The target is the divalent-cation tolerance protein CutA from a candidate division WOR-3 bacterium.

Target sequence: MEENIILIICTFPDKDSALKVSKFLIQNKLAACVNIFPCESFFYWENKLSEEKEYIAFIKTREKLFEKVKKEIEKIHPYSIPEIISFKISNVNEKYFEWVLRETKEVNI

Starting nanobody, numbered sequentially along the chain: QVQLQESGGGLVQPGGSLRLSCAASGSILSKYVMGWYRQPPGKQREWVATINLDGYTNYADSVKGRFAISRDNAKNTVYLQMNDLKPEDTAVYYCNATEFRVTSWGQGTQVTVSS

Here is the predicted structure of the unmutated complex.
Amino acid sequence: MEENIILIICTFPDKDSALKVSKFLIQNKLAACVNIFPCESFFYWENKLSEEKEYIAFIKTREKLFEKVKKEIEKIHPYSIPEIISFKISNVNEKYFEWVLRETKEVNI
Amino acid sequence: QVQLQESGGGLVQPGGSLRLSCAASGSILSKYVMGWYRQPPGKQREWVATINLDGYTNYADSVKGRFAISRDNAKNTVYLQMNDLKPEDTAVYYCNATEFRVTSWGQGTQVTVSS
Repeated sequence: MEENIILIICTFPDKDSALKVSKFLIQNKLAACVNIFPCESFFYWENKLSEEKEYIAFIKTREKLFEKVKKEIEKIHPYSIPEIISFKISNVNEKYFEWVLRETKEVNI
Repeated sequence: QVQLQESGGGLVQPGGSLRLSCAASGSILSKYVMGWYRQPPGKQREWVATINLDGYTNYADSVKGRFAISRDNAKNTVYLQMNDLKPEDTAVYYCNATEFRVTSWGQGTQVTVSS
């Protein structure tokens, strides 16, 4: 395959910020689909255990769009250090793969 | 630890303007993503505006074109300019500051828009 697709994981402090980013990505063809889930997060920051209720977004798009998606998220994300990580999708059914390509910008734009 | 204090709220007629201020102490504002939120009577707190570390601003659709967020790092203060106010803008307005993904909140200031 000449094109790879990825899952990008990004977390948000509230549903509104997750929705704003997700709609922007879809409307600009930077992502084909975004799933949004509530989650509970645990981590240390400044030597204190933090427990936060957050929202996690699963963003499906082209691998070659990762840098553009990252830059756009950083412009609007309410965190000063947002989580923006990706996984290559190793296997995907053909019709879904084709749909992702149809709904996203080609890389040489 | 950053501490935030809002001011500038009050009673205003529809179509009027207010400027909210959020003064920060205990830390330097420039390291935070700053935001304004509001809680209308009997409703959950909702996002209004954000200004990130790079100076990009973002707004809820309901206020876009009417509200403007800005920050003055030298004065350690964030502002919300609210124009063309409507009764549905009535709420307690809160500012917040986020470093990493940890948020500090102010105590809020009341804005009431009534005819």

Every structure and outcome here is a computed prediction, and none rests on a binding measurement.

The first candidate makes two swaps in the nanobody's CDR2, L to I at position 53 and D to E at position 54, and predicted binding is essentially unchanged. Isoleucine rests against target S80 just as leucine does, and neither acid at 54 has a steady partner. The starting design remains the template, the best design so far and the one on which the next candidate is built.

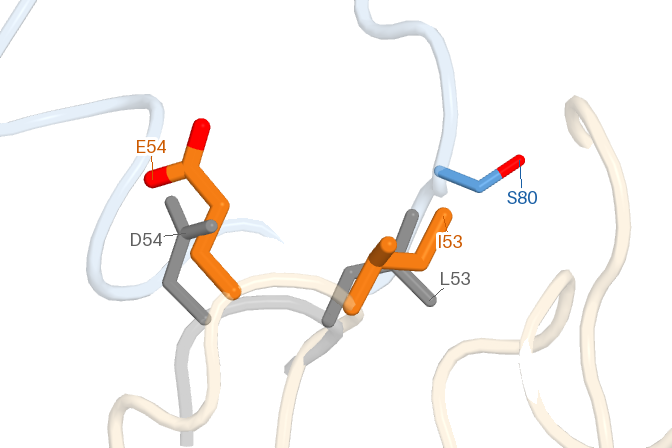
L to I at position 53 and D to E at position 54, shown with target S80; in close-ups, old side chains are gray, new ones orange and target residues blue. In every panel, a dashed line is a polar contact in that particular model; the text goes by what most predictions agree on, which may be fewer bonds.

Next come V to A at position 33, L to Y at position 53 and F to I at position 100, which together score below the template. In the template, all three touch target S80, with V33 also against target P78 and F100 against target F43, W45 and I81. The candidate cannot be placed reliably on CutA, so its contacts are unknown. Shrinking two hydrophobic side chains may cost packing, but no single swap can be blamed.

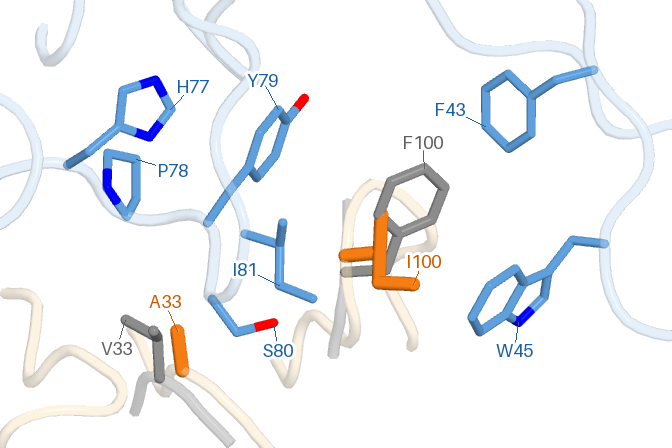
F to I at position 100 and V to A at position 33, with target F43, W45, P78, S80 and I81.

In CDR3, F to Y at position 100 with R to Y at position 101 is expected to hurt. The template's R101 lies against target F43 and Y79, hydrogen-bonds to target S41 and forms a salt bridge with target E54. Tyrosine cannot supply that charge, and at 100 it brings a hydroxyl to a hydrophobic patch. Either could matter, and there is no trustworthy model of the complex to consult.

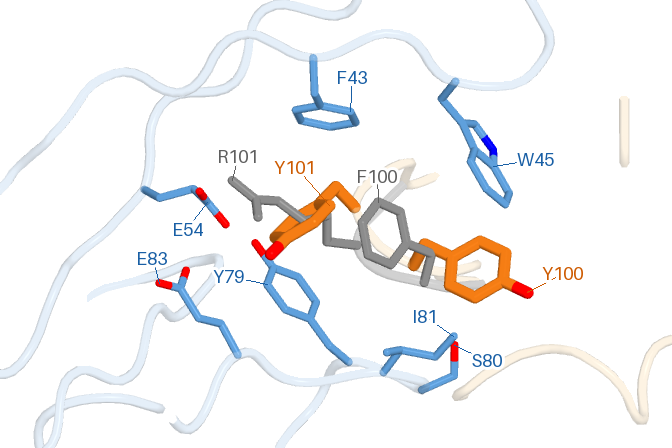
R to Y at position 101 and F to Y at position 100, with target F43, W45, E54 and Y79.

Predicted binding is reduced by I to P at position 28 combined with E to G at position 99. Binder I28 has no lasting contact, while E99 leans on target W45, close to the like charge of target E46. The new binding geometry is uncertain. Proline restricts a backbone and glycine loosens it, so altered loop shapes are one possible cause.

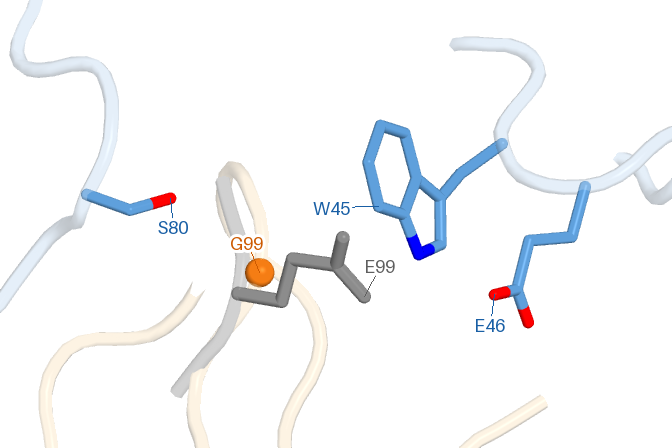
E to G at position 99, with target W45, E46 and S80.

A single swap, T to R at position 98, ranks higher. Threonine reaches only target Y79. Arginine keeps that contact, extends to target P13 and forms a salt bridge with target D14, while the framework's W47 picks up target D16. The gain plausibly comes from a side chain long enough to lie across these loops and deliver a positive charge to the acid. This candidate becomes the template.

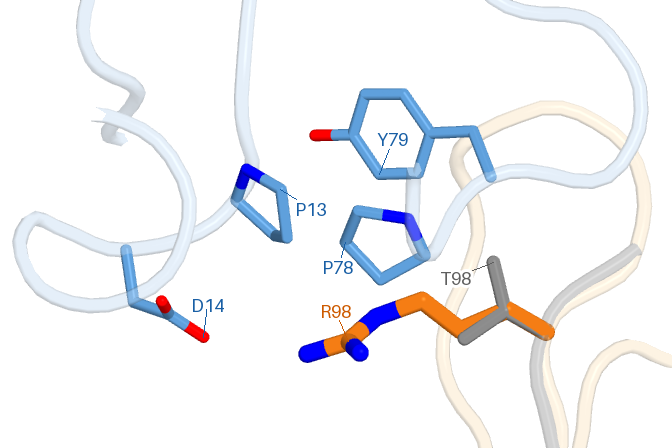
T to R at position 98, with target P13, D14, P78 and Y79.

With V to P at position 33, the design scores far below the new template. Valine sits against target P78 and S80, whereas the proline version has no dependable placement. Proline removes a backbone NH and constrains the chain, so it may distort the end of CDR1 that meets this target loop.

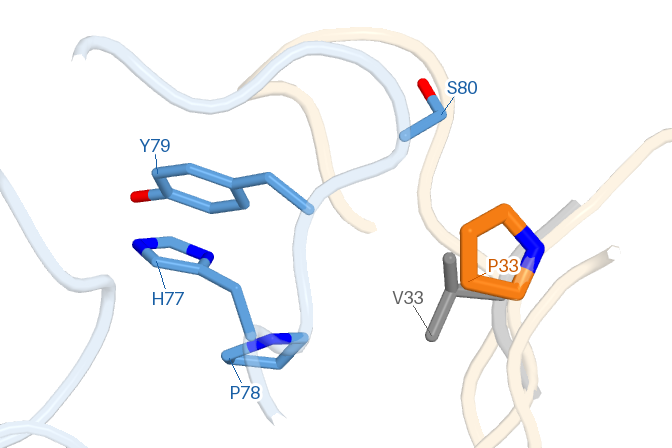
V to P at position 33, with target H77, P78, Y79 and S80.

Pairing Y to R at position 56 with R to Q at position 98 greatly reduces predicted binding. Binder Y56 lies against target K75, where an arginine would face a like charge, and glutamine at 98 cannot keep the salt bridge to target D14. Both explanations are inferred from the template, since no convincing complex emerges for the candidate.

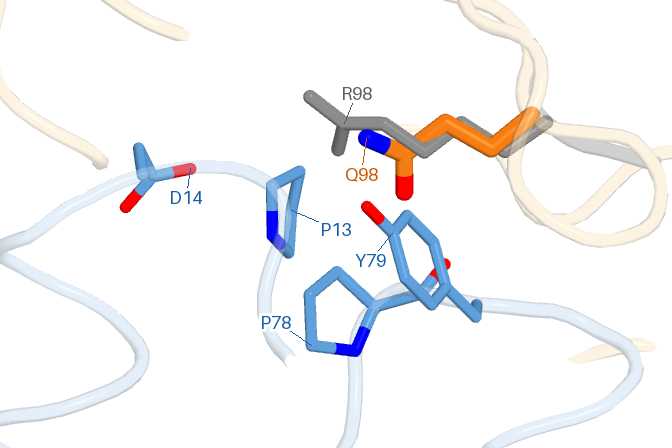
R to Q at position 98, with target P13, D14, P78 and Y79.

Taken alone, E to G at position 99 ranks lower. Glycine gives up the packing on target W45 and makes backbone hydrogen bonds with target S80 and I81. Other contacts form around that loop, but binder Y37 loses a hydrogen bond to target D14, and binder W47 and T50 come away from target D16 and P78, respectively. The interface seems to shift, and the new bonds apparently do not repay the losses.

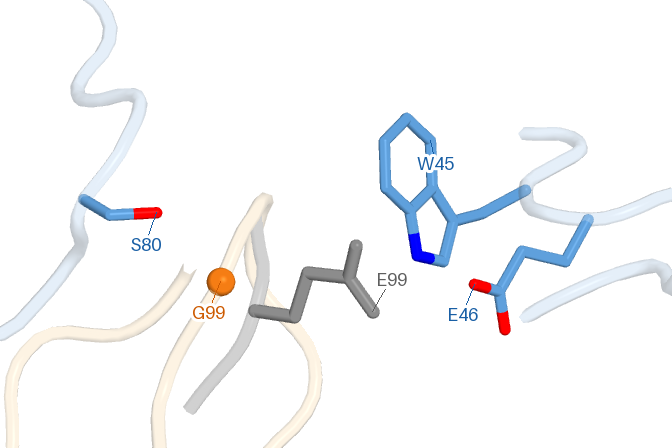
E to G at position 99, beside target W45, E46 and S80.

Changing F to S at position 100 is expected to hurt badly. The phenylalanine packs against target F43, W45 and I81 while its backbone hydrogen-bonds to target S80. Serine could in principle make the same backbone bonds, yet the nanobody no longer finds a well-defined position. That points to the large hydrophobic ring as an anchor.

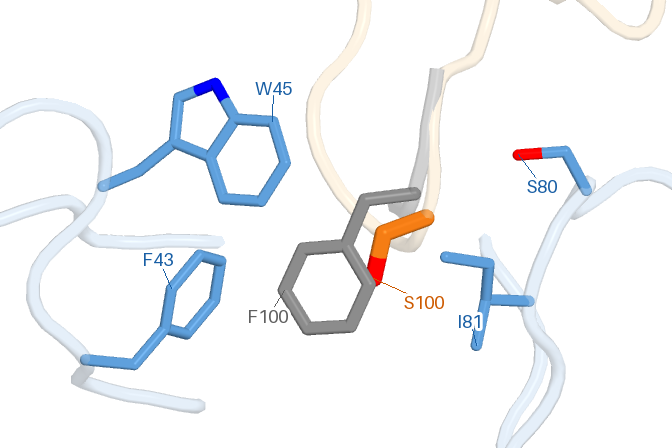
F to S at position 100, with target F43, W45, S80 and I81.

Back in CDR2, T to Q at position 50 and N to R at position 52 together improve predicted binding. Position 50 trades packing on target P78 for hydrogen bonds to the backbone of target I76 and H77. Where N52 bonds to the backbone of target E74 and K75, R52 reaches that of E74, H77 and Y79 and lies along K75. Binder N58 and Y59 lose their hydrogen bonds to target K75 and K20, but longer donors appear to suit this exposed main chain. Both swaps enter the template.

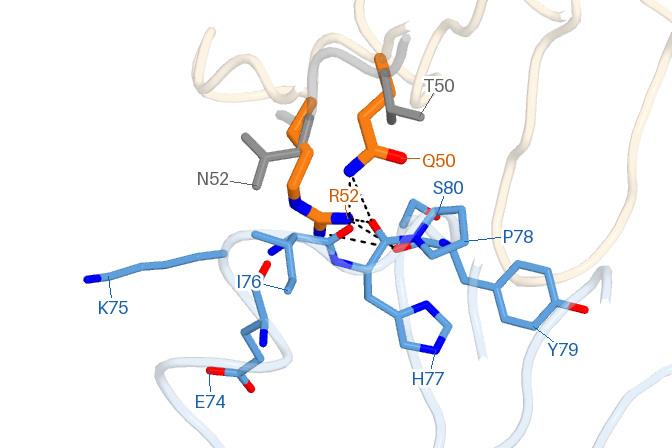
N to R at position 52 and T to Q at position 50, with the target stretch from E74 to S80.

The candidate with Q to I at position 50 scores below this template. Isoleucine only grazes target I76, H77 and P78, and its side chain cannot donate glutamine's hydrogen bonds. Binder L53 also leaves target S80, although binder D61 gains a salt bridge with target K20. A polar tip seems more useful at 50 than branched hydrophobic bulk.

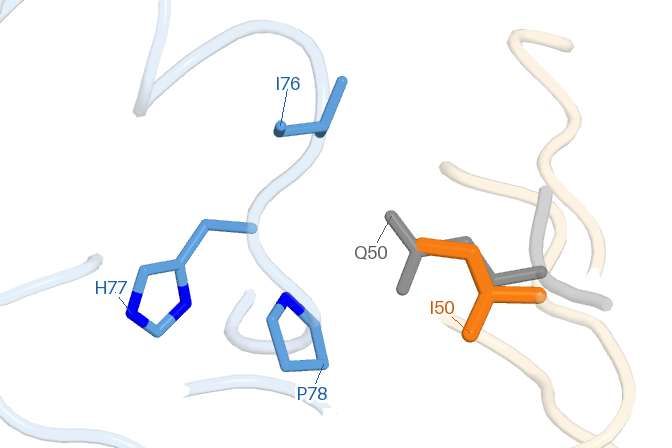
Q to I at position 50, with target I76, H77 and P78.

Combining R to T at position 98 with E to D at position 99 reduces predicted binding. T98 retains target Y79 but loses P13, P78 and the salt bridge to D14, and binder Y37 no longer bonds to that acid either. D99 has the same neighbours as E99. The contacts therefore suggest position 98 as the main cause, though the pair does not prove it.

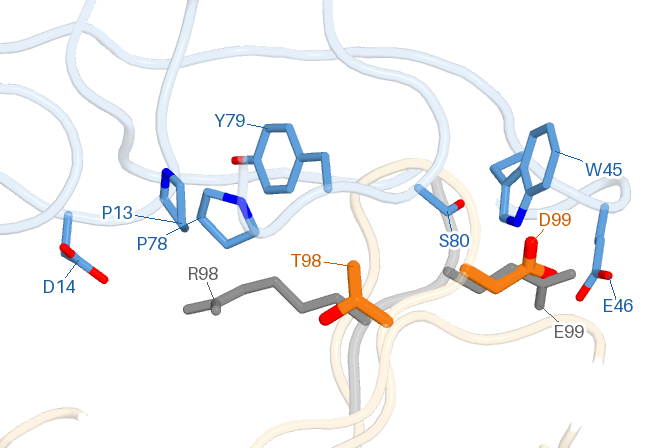
R to T at position 98 and E to D at position 99, with target P13, D14, W45, E46 and Y79.

A candidate carrying M to S at position 34, D to E at position 54 and V to I at position 102 scores above the template. Position 34 has no stable target contact before or after, and binder E54 just brushes target E74. I102 covers target F43 and W45 as valine does, perhaps more fully with its extra carbon. Binder V33 gains target Y79, while Q50 loses its bond to target H77. The credit cannot be divided, and all three swaps are carried forward.

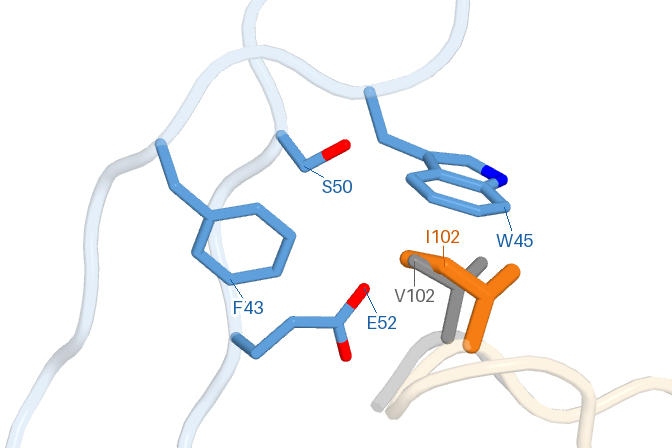
V to I at position 102, with target F43, W45, S50 and E52.

Swapping E to R at position 54 of the binder ranks lower. The faint contact with target E74 disappears, and binder V33 slips off target Y79. Charge alone would favor arginine near that glutamate, but it finds no steady partner, and these small changes do not really explain the result.

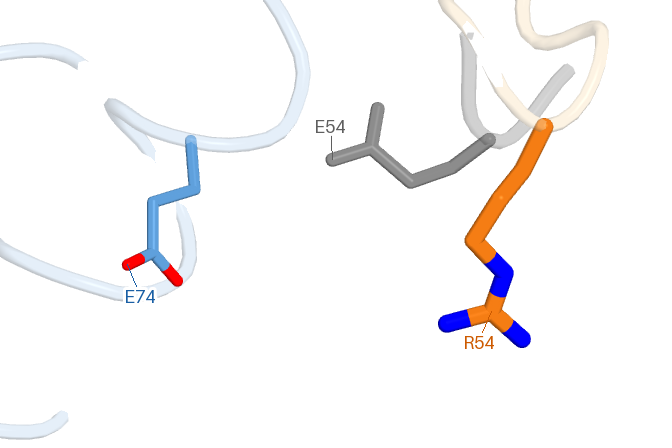
E to R at binder position 54, with target E74.

After E to R at position 99, predicted binding is about the same. Arginine removes the like charge beside target E46 but forms no salt bridge, and it only skims target W45 and S80. Relief of repulsion may be offset by poorer packing, or charge may matter little here. The template keeps E99.

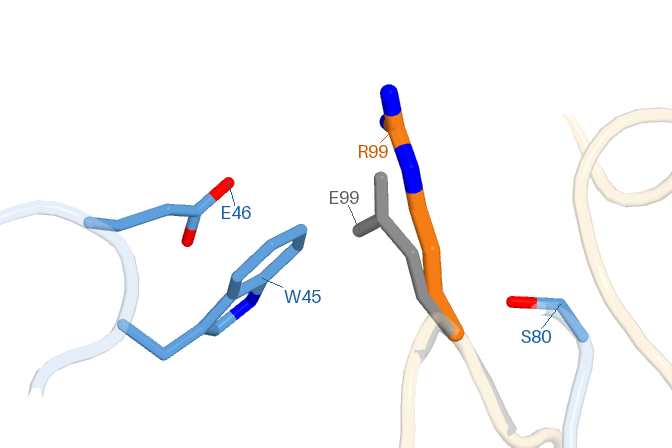
E to R at position 99, with target W45, E46 and S80.

On its own, R to N at position 52 is expected to hurt. Asparagine bonds to the backbone of target E74 and K75 but no longer reaches H77 or Y79, and arginine's packing along E74 to I76 is gone. Because binder Q50 stays in place, this isolates a contribution from R52, probably owed to its reach.

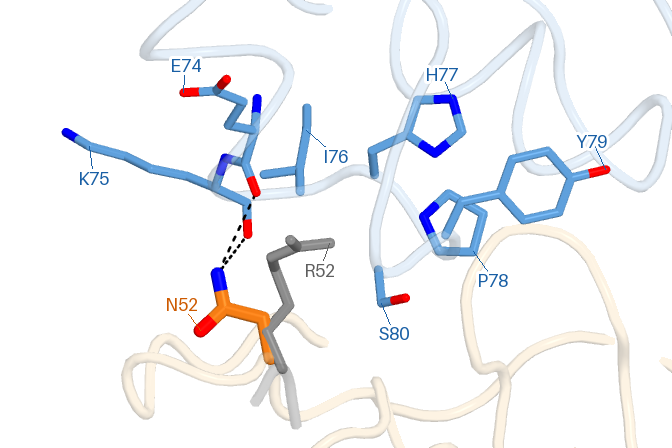
R to N at position 52, with target E74 through S80.

Restoring three starting residues, through Q to T at position 50, R to N at position 52 and R to T at position 98, ranks far lower. The nanobody loses its hydrogen bonds to the backbone of target I76, H77 and Y79, along with the salt bridge to target D14. Binder N58 regains its bond to target K75, evidently without compensating. The drop exceeds that for position 52 alone, consistent with contributions from the other positions.

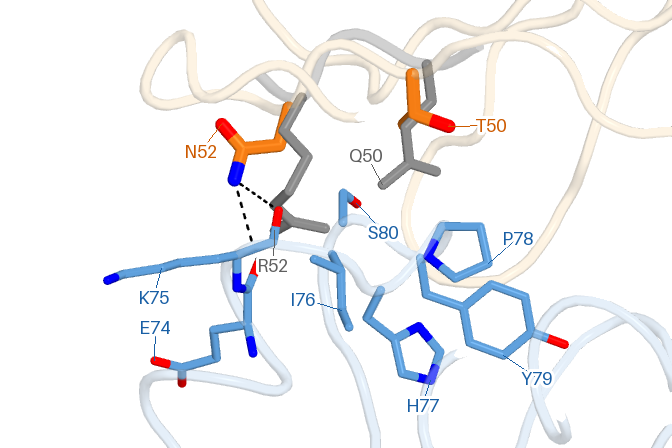
R to N at position 52 and Q to T at position 50, with target E74 through S80.

Trimming L to A at position 53 scores below the template. Alanine falls short of target S80, and the neighbouring binder R52 loses its packing on target I76. Since isoleucine is tolerated in the first candidate, a medium-sized aliphatic side chain seems to be what counts, perhaps partly by steadying R52.

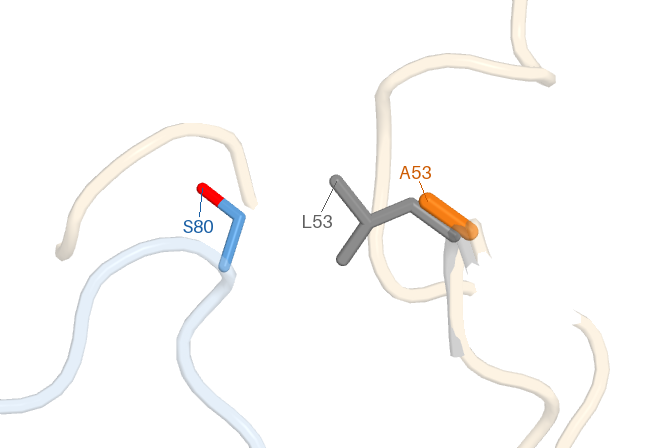
L to A at position 53, with target S80.

The best design overall is the template carrying S34, Q50, R52, E54, R98 and I102. It ranks far higher than the starting nanobody, and its interface is predicted with moderate confidence.

Final sequence: QVQLQESGGGLVQPGGSLRLSCAASGSILSKYVSGWYRQPPGKQREWVAQIRLEGYTNYADSVKGRFAISRDNAKNTVYLQMNDLKPEDTAVYYCNAREFRITSWGQGTQVTVSS

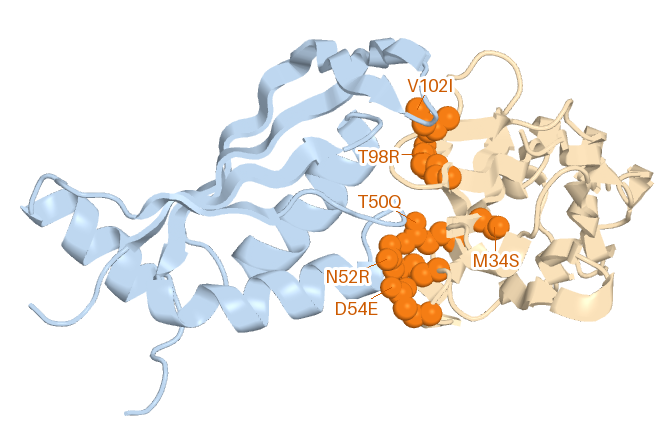
The whole final complex, with the target pale blue, the binder pale orange and the side chains that differ from the start as orange spheres.

The predictions favor a binder that covers the hydrophobic patch of target F43, W45 and I81 while hydrogen-bonding to the target backbone from E74 to S80. In CDR3, that means a large hydrophobic ring at 100, supported by a branched aliphatic residue at 102. Arginines at 98 and 101 each combine packing with a salt bridge, to target D14 and E54 respectively. In CDR2, long hydrogen-bond donors are preferred, glutamine at 50 and arginine at 52. Valine at 33 and leucine or isoleucine at 53 supply the packing around target S80.

The predictions disfavor serine at 100, alanine at 53, a shorter donor at 52 and isoleucine in place of the donor at 50. Proline at 33 and glycine at 99, which both alter backbone freedom, are also best avoided. A nearby target acid is not enough reason to add arginine, which brings no predicted gain at 99 and a loss at binder position 54. It is favored where it can both lie against the target and reach a definite polar partner.